Helical minibinder variants against a BrxA/BrxB family bacilliredoxin

The target is a BrxA/BrxB family bacilliredoxin from Bacteroidota, and the binder is a small three-helix protein of 84 residues.

Target sequence: MRKIDKTLIFAAVYITIENKLTTNHFLNMYPEELVAIIEAELTDSGFIPFKNAKQVTEHFANHTGTTLLVVNSMCGCAGPDARMGVVEALATNPYTPDHLVTIFPGIDEEAMEQVQNYIKPYPLSSPSIALIKDGAVVYFMERHQIKGRPSEEIAEEIADALIEHC

Starting binder sequence: PESAREQLYRVFRRYRDDPRGLRAFFEARFEELMELYREYFEREYGGRYARRLFRKLYRAERRRFREALREVEELYREYNRENR

Computed backbone of the complex, before any changes:
Amino acid sequence: MRKIDKTLIFAAVYITIENKLTTNHFLNMYPEELVAIIEAELTDSGFIPFKNAKQVTEHFANHTGTTLLVVNSMCGCAGPDARMGVVEALATNPYTPDHLVTIFPGIDEEAMEQVQNYIKPYPLSSPSIALIKDGAVVYFMERHQIKGRPSEEIAEEIADALIEHC
Amino acid sequence: PESAREQLYRVFRRYRDDPRGLRAFFEARFEELMELYREYFEREYGGRYARRLFRKLYRAERRRFREALREVEELYREYNRENR
Repeated sequence: MRKIDKTLIFAAVYITIENKLTTNHFLNMYPEELVAIIEAELTDSGFIPFKNAKQVTEHFANHTGTTLLVVNSMCGCAGPDARMGVVEALATNPYTPDHLVTIFPGIDEEAMEQVQNYIKPYPLSSPSIALIKDGAVVYFMERHQIKGRPSEEIAEEIADALIEHC
Repeated sequence: PESAREQLYRVFRRYRDDPRGLRAFFEARFEELMELYREYFEREYGGRYARRLFRKLYRAERRRFREALREVEELYREYNRENR
């Protein structure tokens, strides 16, 4: 995209706000920076985000051992506790997975669709947490098992799974 | 419908010979947008987490805004030179 086009698009955002015509337009879209900030809560702990289907396929074709997969979420009801629970479990537990990976449903659609093939028979729920060992899921925490639970309790369950399988 | 270029040039004409007014226009709109996000974060995430998340967003968006506004101001100066 040309520099001038980026500048025009930027300016139009703020001109539109003055008119009040599309105030809800901005609230219906996640800004790139918010997505990046939330994703960074995992990537700052060493998680590698899958951005496309090829990355997912290559990961599972080229790697053995243990993979901890976090299905991220913008949801305030379960997302923060899932991320905090995972990060705490990794920080307080010496048994670490060989690989830390994450996907962001609604953002990285192709990666999300491909990941479903590697977590069967479990549904891809957002958020969710999977521990995969040598191509088989050995631990899975679905959204309904995350929602409403304090991050400390989630961290204890994840740490137990890491101790057992890593 | 008016193109993004025509919208911007209308703002440039509104603030002809008033570069401080132009800057103030965009600064005020930026703060209005940030307030919408602050309210959204409070509703969606709540509490201390929402405030921390908003502060991170504000810093990142403020940096991007400042960089982009410098480019807008360059276009403003070019526009004024070409339309004397």

Every structure and every effect on binding described here is computed, not measured at the bench.

After Leu75→Phe, the binder is predicted to hold on to the target about as tightly as the template, here the starting design, does. Residue 75 lies near the end of the binder's helix 3, where Leu packs against target Ile4 and Thr7. Phe keeps both contacts, while binder Leu33 loses target Phe26 and binder Leu53 loses target Ile38. The likely reading is that one greasy side chain replaces another in a spot that accepts either. The template keeps Leu75.

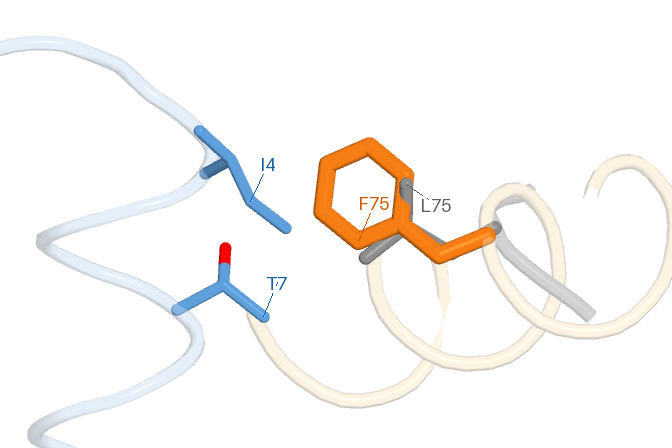
Close-up of Leu75→Phe, with the old side chain in gray, the new one in orange and target residues Ile4 and Thr7 in blue. In every panel, a dashed line is a polar contact in that particular model; a bond that most other predictions lack is treated as absent in the text.

The Glu32→Arg, Glu44→Val, Leu53→Lys variant is predicted to engage the target less strongly than the template does. In the template, Glu32 on helix 2 only grazes target Ile17. Glu44, also on helix 2, hydrogen-bonds through its side chain to the backbone of target Gly76, and Leu53 on helix 3 packs against target Leu34 and Ile38. The variant has no confidently modelled pose, so its new contacts cannot be read. Val cannot make the side-chain hydrogen bond and Lys brings charge to a greasy patch, either of which may contribute; the trio does not separate them. The template is unchanged.

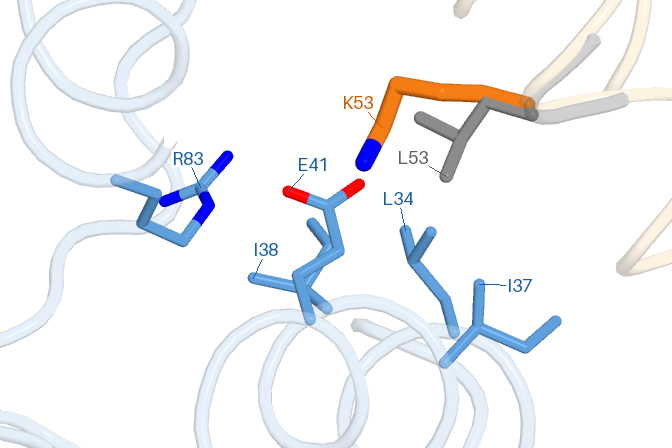
Close-up of Leu53→Lys, laid onto the earlier design's pose, with target residues Leu34, Ile37, Ile38, Glu41 and Arg83.

The Tyr40→Asn, Tyr45→Ile, Tyr49→Arg change is predicted to hurt binding badly. Tyr40 and Tyr45 sit toward the end of helix 2, and Tyr49 opens helix 3. In the template Tyr40 packs on target Leu27. Tyr45 packs on target Gly76 and hydrogen-bonds to the backbone of target Met74, while Tyr49 hydrogen-bonds to target Glu41 and Arg83 and packs on Glu41 and Pro80. The model places none of the replacements with confidence. Losing three aromatic side chains at once probably costs much of this end of the interface, though no single substitution can be blamed. All three tyrosines stay in the template.

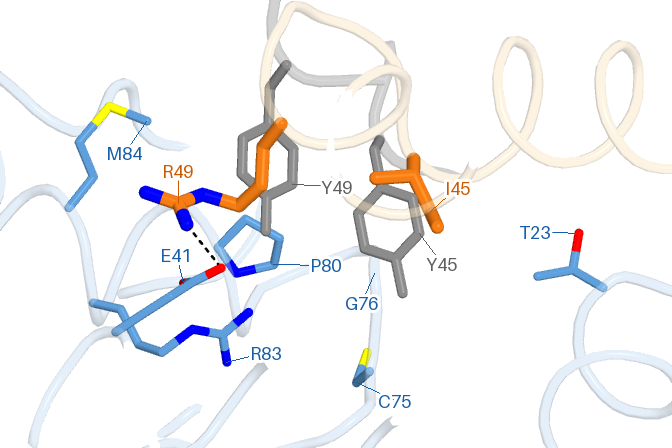
Close-up of Tyr49→Arg and Tyr45→Ile, with target residues Thr23, Glu41, Cys75, Gly76, Pro80, Arg83 and Met84.

Once Glu61→Met is made, the predicted interaction with the target is strengthened. Residue 61 is in the middle of helix 3, where Glu sits close to target Glu33, a residue of the same negative charge. Met packs on Glu33 and adds target Pro31. Removing the repulsion between like charges is the probable gain, and since this substitution is made alone, the effect belongs to it. Met61 joins the template.

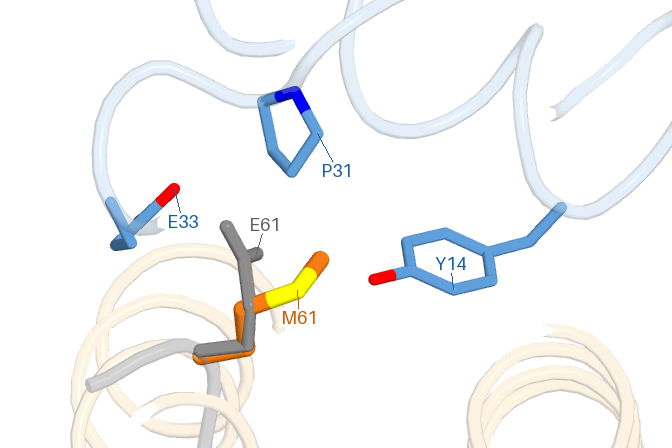
Close-up of Glu61→Met, with target residues Tyr14, Pro31 and Glu33.

The short version for Phe25→Arg, Tyr45→Met, Arg64→Tyr: likely much worse binding. Phe25, on helix 2, packs on target Ile15 and Glu18. Tyr45 has its hydrogen bond to the backbone of target Met74 and packs on Gly76 and Pro80. Arg64, on helix 3, forms salt bridges with target Glu32 and Glu33. The variant again lacks a trustworthy pose. Met45 cannot keep the side-chain hydrogen bond, nor can Tyr64 keep the salt bridges, which may explain part of the loss, but the shares remain unknown. None of the three is kept.

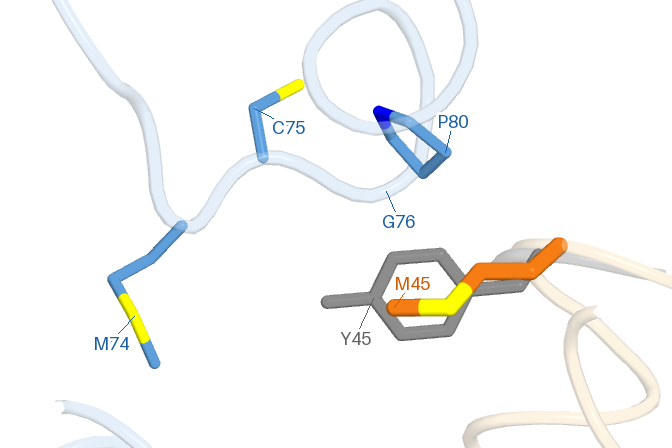
Close-up of Tyr45→Met, with target residues Met74, Cys75, Gly76 and Pro80.

Logged: Ala4→Leu, Arg64→Glu, Phe65→Tyr. Predicted affinity for the target: worsened. At the start of helix 1, Leu4 keeps target Leu8 and gains Ile9 and Ala12. On helix 3, Tyr65 packs on target Phe10 and Tyr14, just as Phe65 did. Glu64, however, trades salt bridges for a like charge near target Glu33, the most plausible cause of the loss, though the trio does not prove it. Nearby, binder Met61 also loses target Pro31. The template stands.

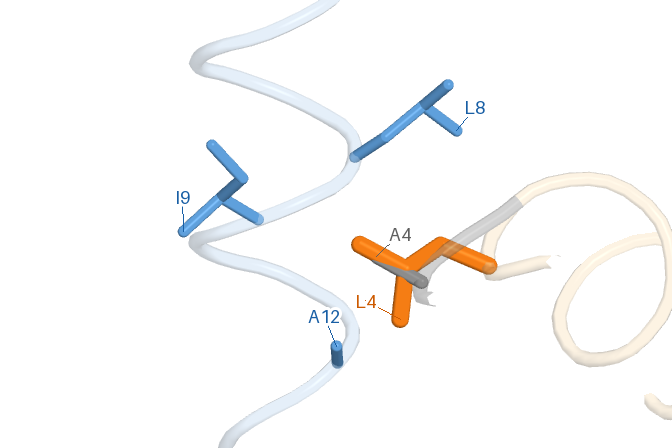
Close-up of Ala4→Leu, with target residues Leu8, Ile9 and Ala12.

After Tyr40→Trp, the binder is expected to hold on to the target about as tightly as the template does. This helix 2 position packs on target Leu27, and Trp keeps that contact while reaching target Tyr30 as well. The extra contact brings no predicted gain, and the contacts do not say why. Tyr40 remains.

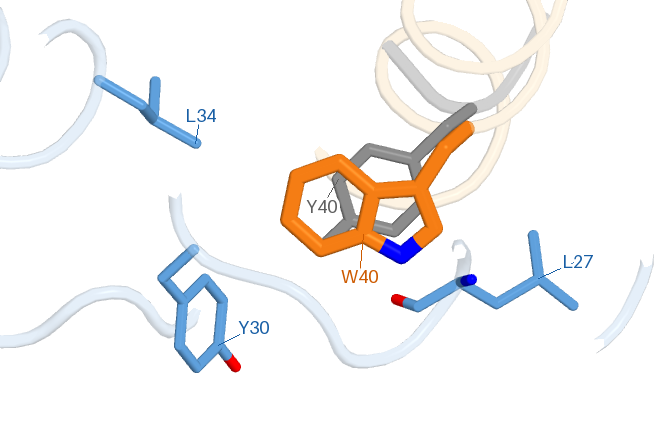
Close-up of Tyr40→Trp, with target residues Leu27, Tyr30 and Leu34.

The Gln7→Ile, Tyr45→Val, Leu53→Ile variant is predicted to engage the target less strongly than the template does. On helix 1, Gln7 packs on target Ile15, but Ile7 has no steady contact. Val45 still touches target Gly76 but loses Pro80 and the hydrogen bond to the backbone of Met74. Ile53 exchanges target Leu34 and Ile38 for Ile37. Binder Glu44 also loses its hydrogen bond and packing at Gly76. Val has no polar group in its side chain to replace the Tyr hydroxyl, a probable part of the cost. The template keeps all three original residues.

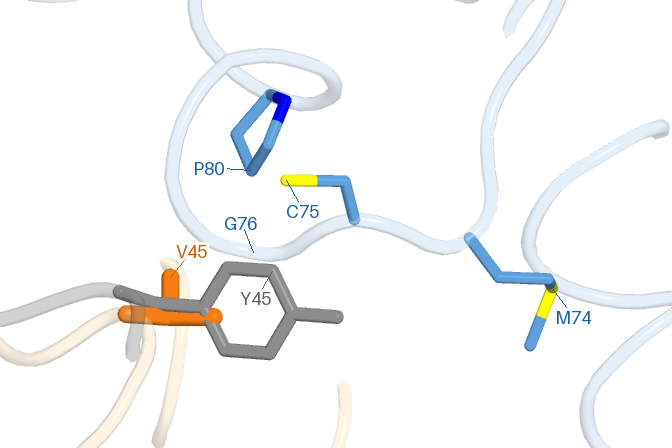
Close-up of Tyr45→Val, with target residues Met74, Cys75, Gly76 and Pro80.

The Arg64→Met change is predicted to hurt binding. Arg64 bridges to target Glu32 and Glu33; Met only packs on Glu33. Here the substitution stands alone, so the loss can be assigned to this position, most likely because an uncharged side chain cannot answer two acidic ones. Arg64 stays.

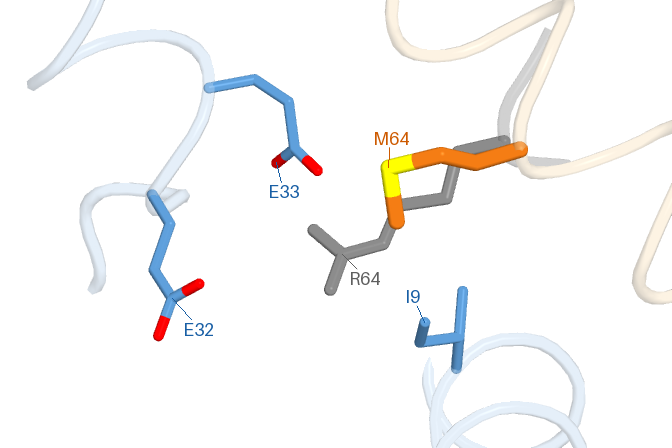
Close-up of Arg64→Met, with target residues Ile9, Glu32 and Glu33.

Once Arg5→Glu, Ala60→Tyr and Met61→Ala are made, the predicted interaction with the target is severely undermined. Arg5, on helix 1, packs on target Leu8; Ala60, on helix 3, packs on target Glu33; and Met61 packs on target Pro31 and Glu33. No reliable pose shows what replaces these contacts. A bulky Tyr in place of a small Ala may not fit, but the combination leaves that untested. The template is unchanged.

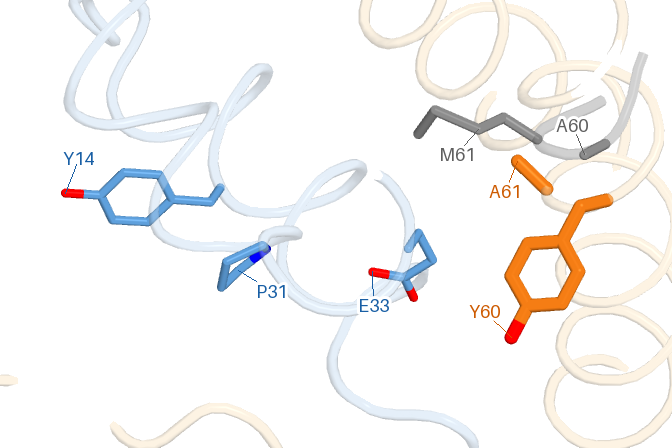
Close-up of Met61→Ala and Ala60→Tyr, with target residues Tyr14, Pro31 and Glu33.

The short version for Phe65→His: likely better binding. On helix 3, Phe65 packs on target Phe10 and Tyr14. His keeps both contacts and adds a hydrogen bond to Tyr14, while binder Arg64 gains packing on Phe10 and binder Leu33 loses Tyr14. A ring that is both aromatic and polar probably suits this spot because it can pack and hydrogen-bond together. His65 enters the template.

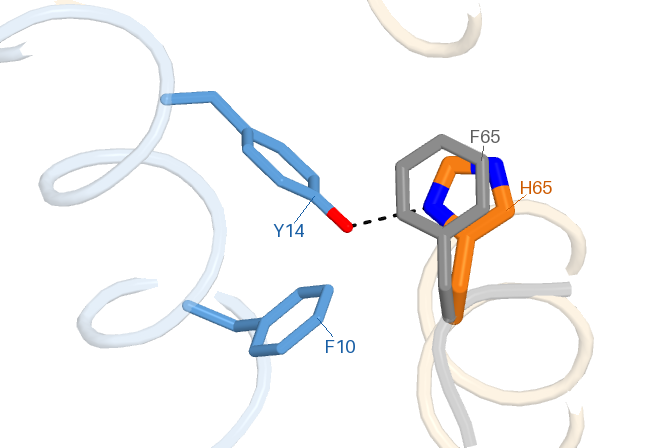
Close-up of Phe65→His, with target residues Phe10 and Tyr14.

Logged: Arg29→Lys, Tyr49→Trp, Leu57→Glu. Predicted affinity for the target: much worsened. Arg29, on helix 2, packs on target Tyr14 and Glu18. Tyr49 has its hydrogen bonds to target Glu41 and Arg83, and Leu57, on helix 3, packs on target Glu33, Leu34 and Ile37. The variant's pose is not confident. Glu57 would put negative charge where the template meets Glu33 and two greasy residues, a likely but unisolated problem. All three substitutions are dropped.

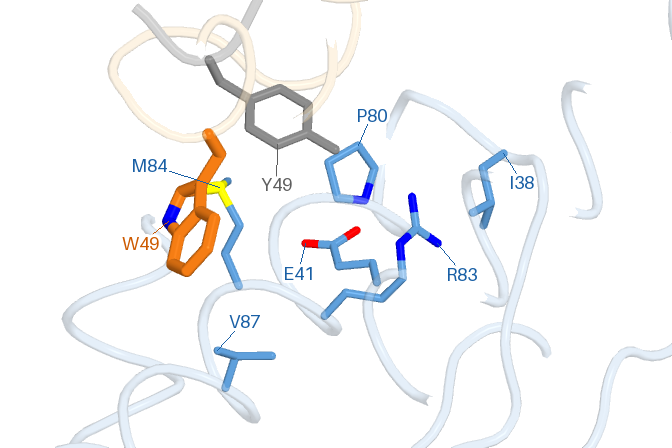
Close-up of Tyr49→Trp, with target residues Ile38, Glu41, Pro80, Arg83, Met84 and Val87.

After Tyr45→Phe, the binder is predicted to hold on to the target more loosely than the template does. Phe keeps the packing on target Gly76 and Pro80 but loses the hydrogen bond to the backbone of target Met74. Only the hydroxyl is removed, so that bond is the probable source of the loss. Tyr45 stays.

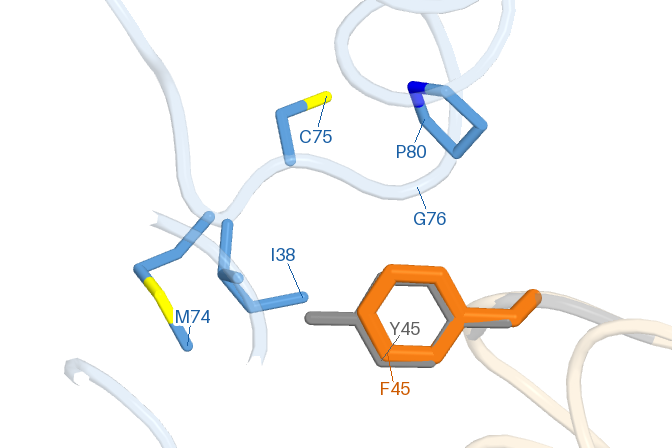
Close-up of Tyr45→Phe, with target residues Ile38, Met74, Cys75, Gly76 and Pro80.

The Leu57→Phe, Ala68→Phe, Glu74→Arg variant is predicted to engage the target more strongly than the template does. All three lie on helix 3. Phe57 keeps target Glu33, Leu34 and Ile37 and adds Pro31. Phe68 keeps Ala68's single contact, target Phe10, and adds Thr7, Ala11 and Tyr14. Residue 74 has no steady target contact before or after. Larger aromatic surfaces probably help, but the trio does not divide the credit. All three join the template.

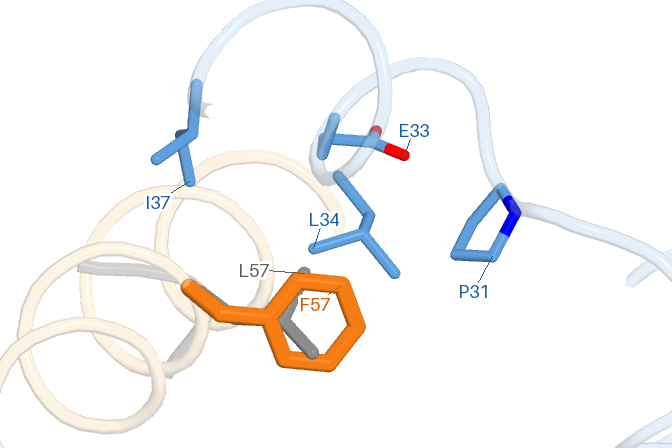
Close-up of Leu57→Phe, with target residues Pro31, Glu33, Leu34 and Ile37.

The Leu33→Tyr, Tyr40→Ala, Glu71→Thr change is predicted to be neutral for binding. On helix 2, Tyr33 keeps target Ile17 and adds Val13 and Tyr14, and Ala40 still grazes target Leu27. On helix 3, Thr71 keeps target Thr7 but loses Lys3 and the salt bridge Glu71 made with it. Elsewhere, binder Arg14 loses its salt bridge with target Glu18. New packing may be offsetting lost charge pairs. The template stays as it is.

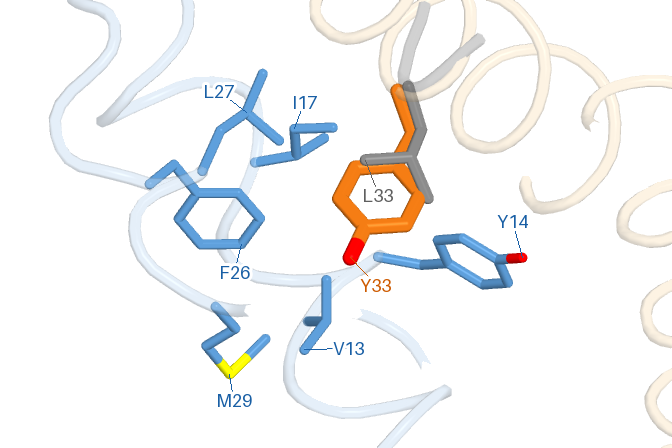
Close-up of Leu33→Tyr, with target residues Val13, Tyr14, Ile17, Phe26, Leu27 and Met29.

The best design overall is therefore the starting binder with Leu57→Phe, Glu61→Met, Phe65→His, Ala68→Phe and Glu74→Arg. It is predicted to bind far better than the start.

Final binder sequence: PESAREQLYRVFRRYRDDPRGLRAFFEARFEELMELYREYFEREYGGRYARRLFRKFYRAMRRRHREFLREVERLYREYNRENR

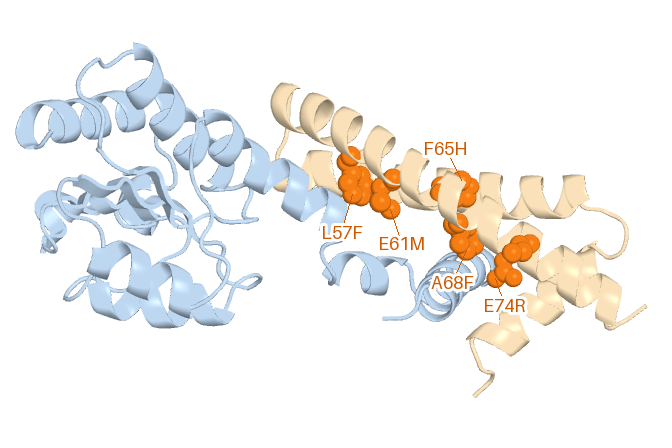
The whole final complex, with the target in pale blue, the binder in pale orange and the side chains that differ from the start as orange spheres.

The predictions favor a binder whose helix 3 carries much of the interface. Position 61 wants an uncharged, greasy side chain such as Met beside target Glu33, whereas position 64 wants the positive charge of Arg to pair with the acidic residues there. Position 65 favors His, which packs and hydrogen-bonds at target Tyr14. Phe at 57 and 68 looks favorable, though the two arrive together. On helix 2, Tyr45 needs both its ring and its hydroxyl: Phe alone weakens predicted binding, and Ile, Met and Val all appear in losing combinations. Tyr49 and Leu53 are best left alone, with the caution that they are only ever changed alongside other residues. Positions 75 and 40 look more forgiving, since Phe75 and Trp40 each change little. What to avoid is losing the hydrogen bond to the target's Met74 backbone, giving up the positive charge at 64, or placing negative charge near target Glu33.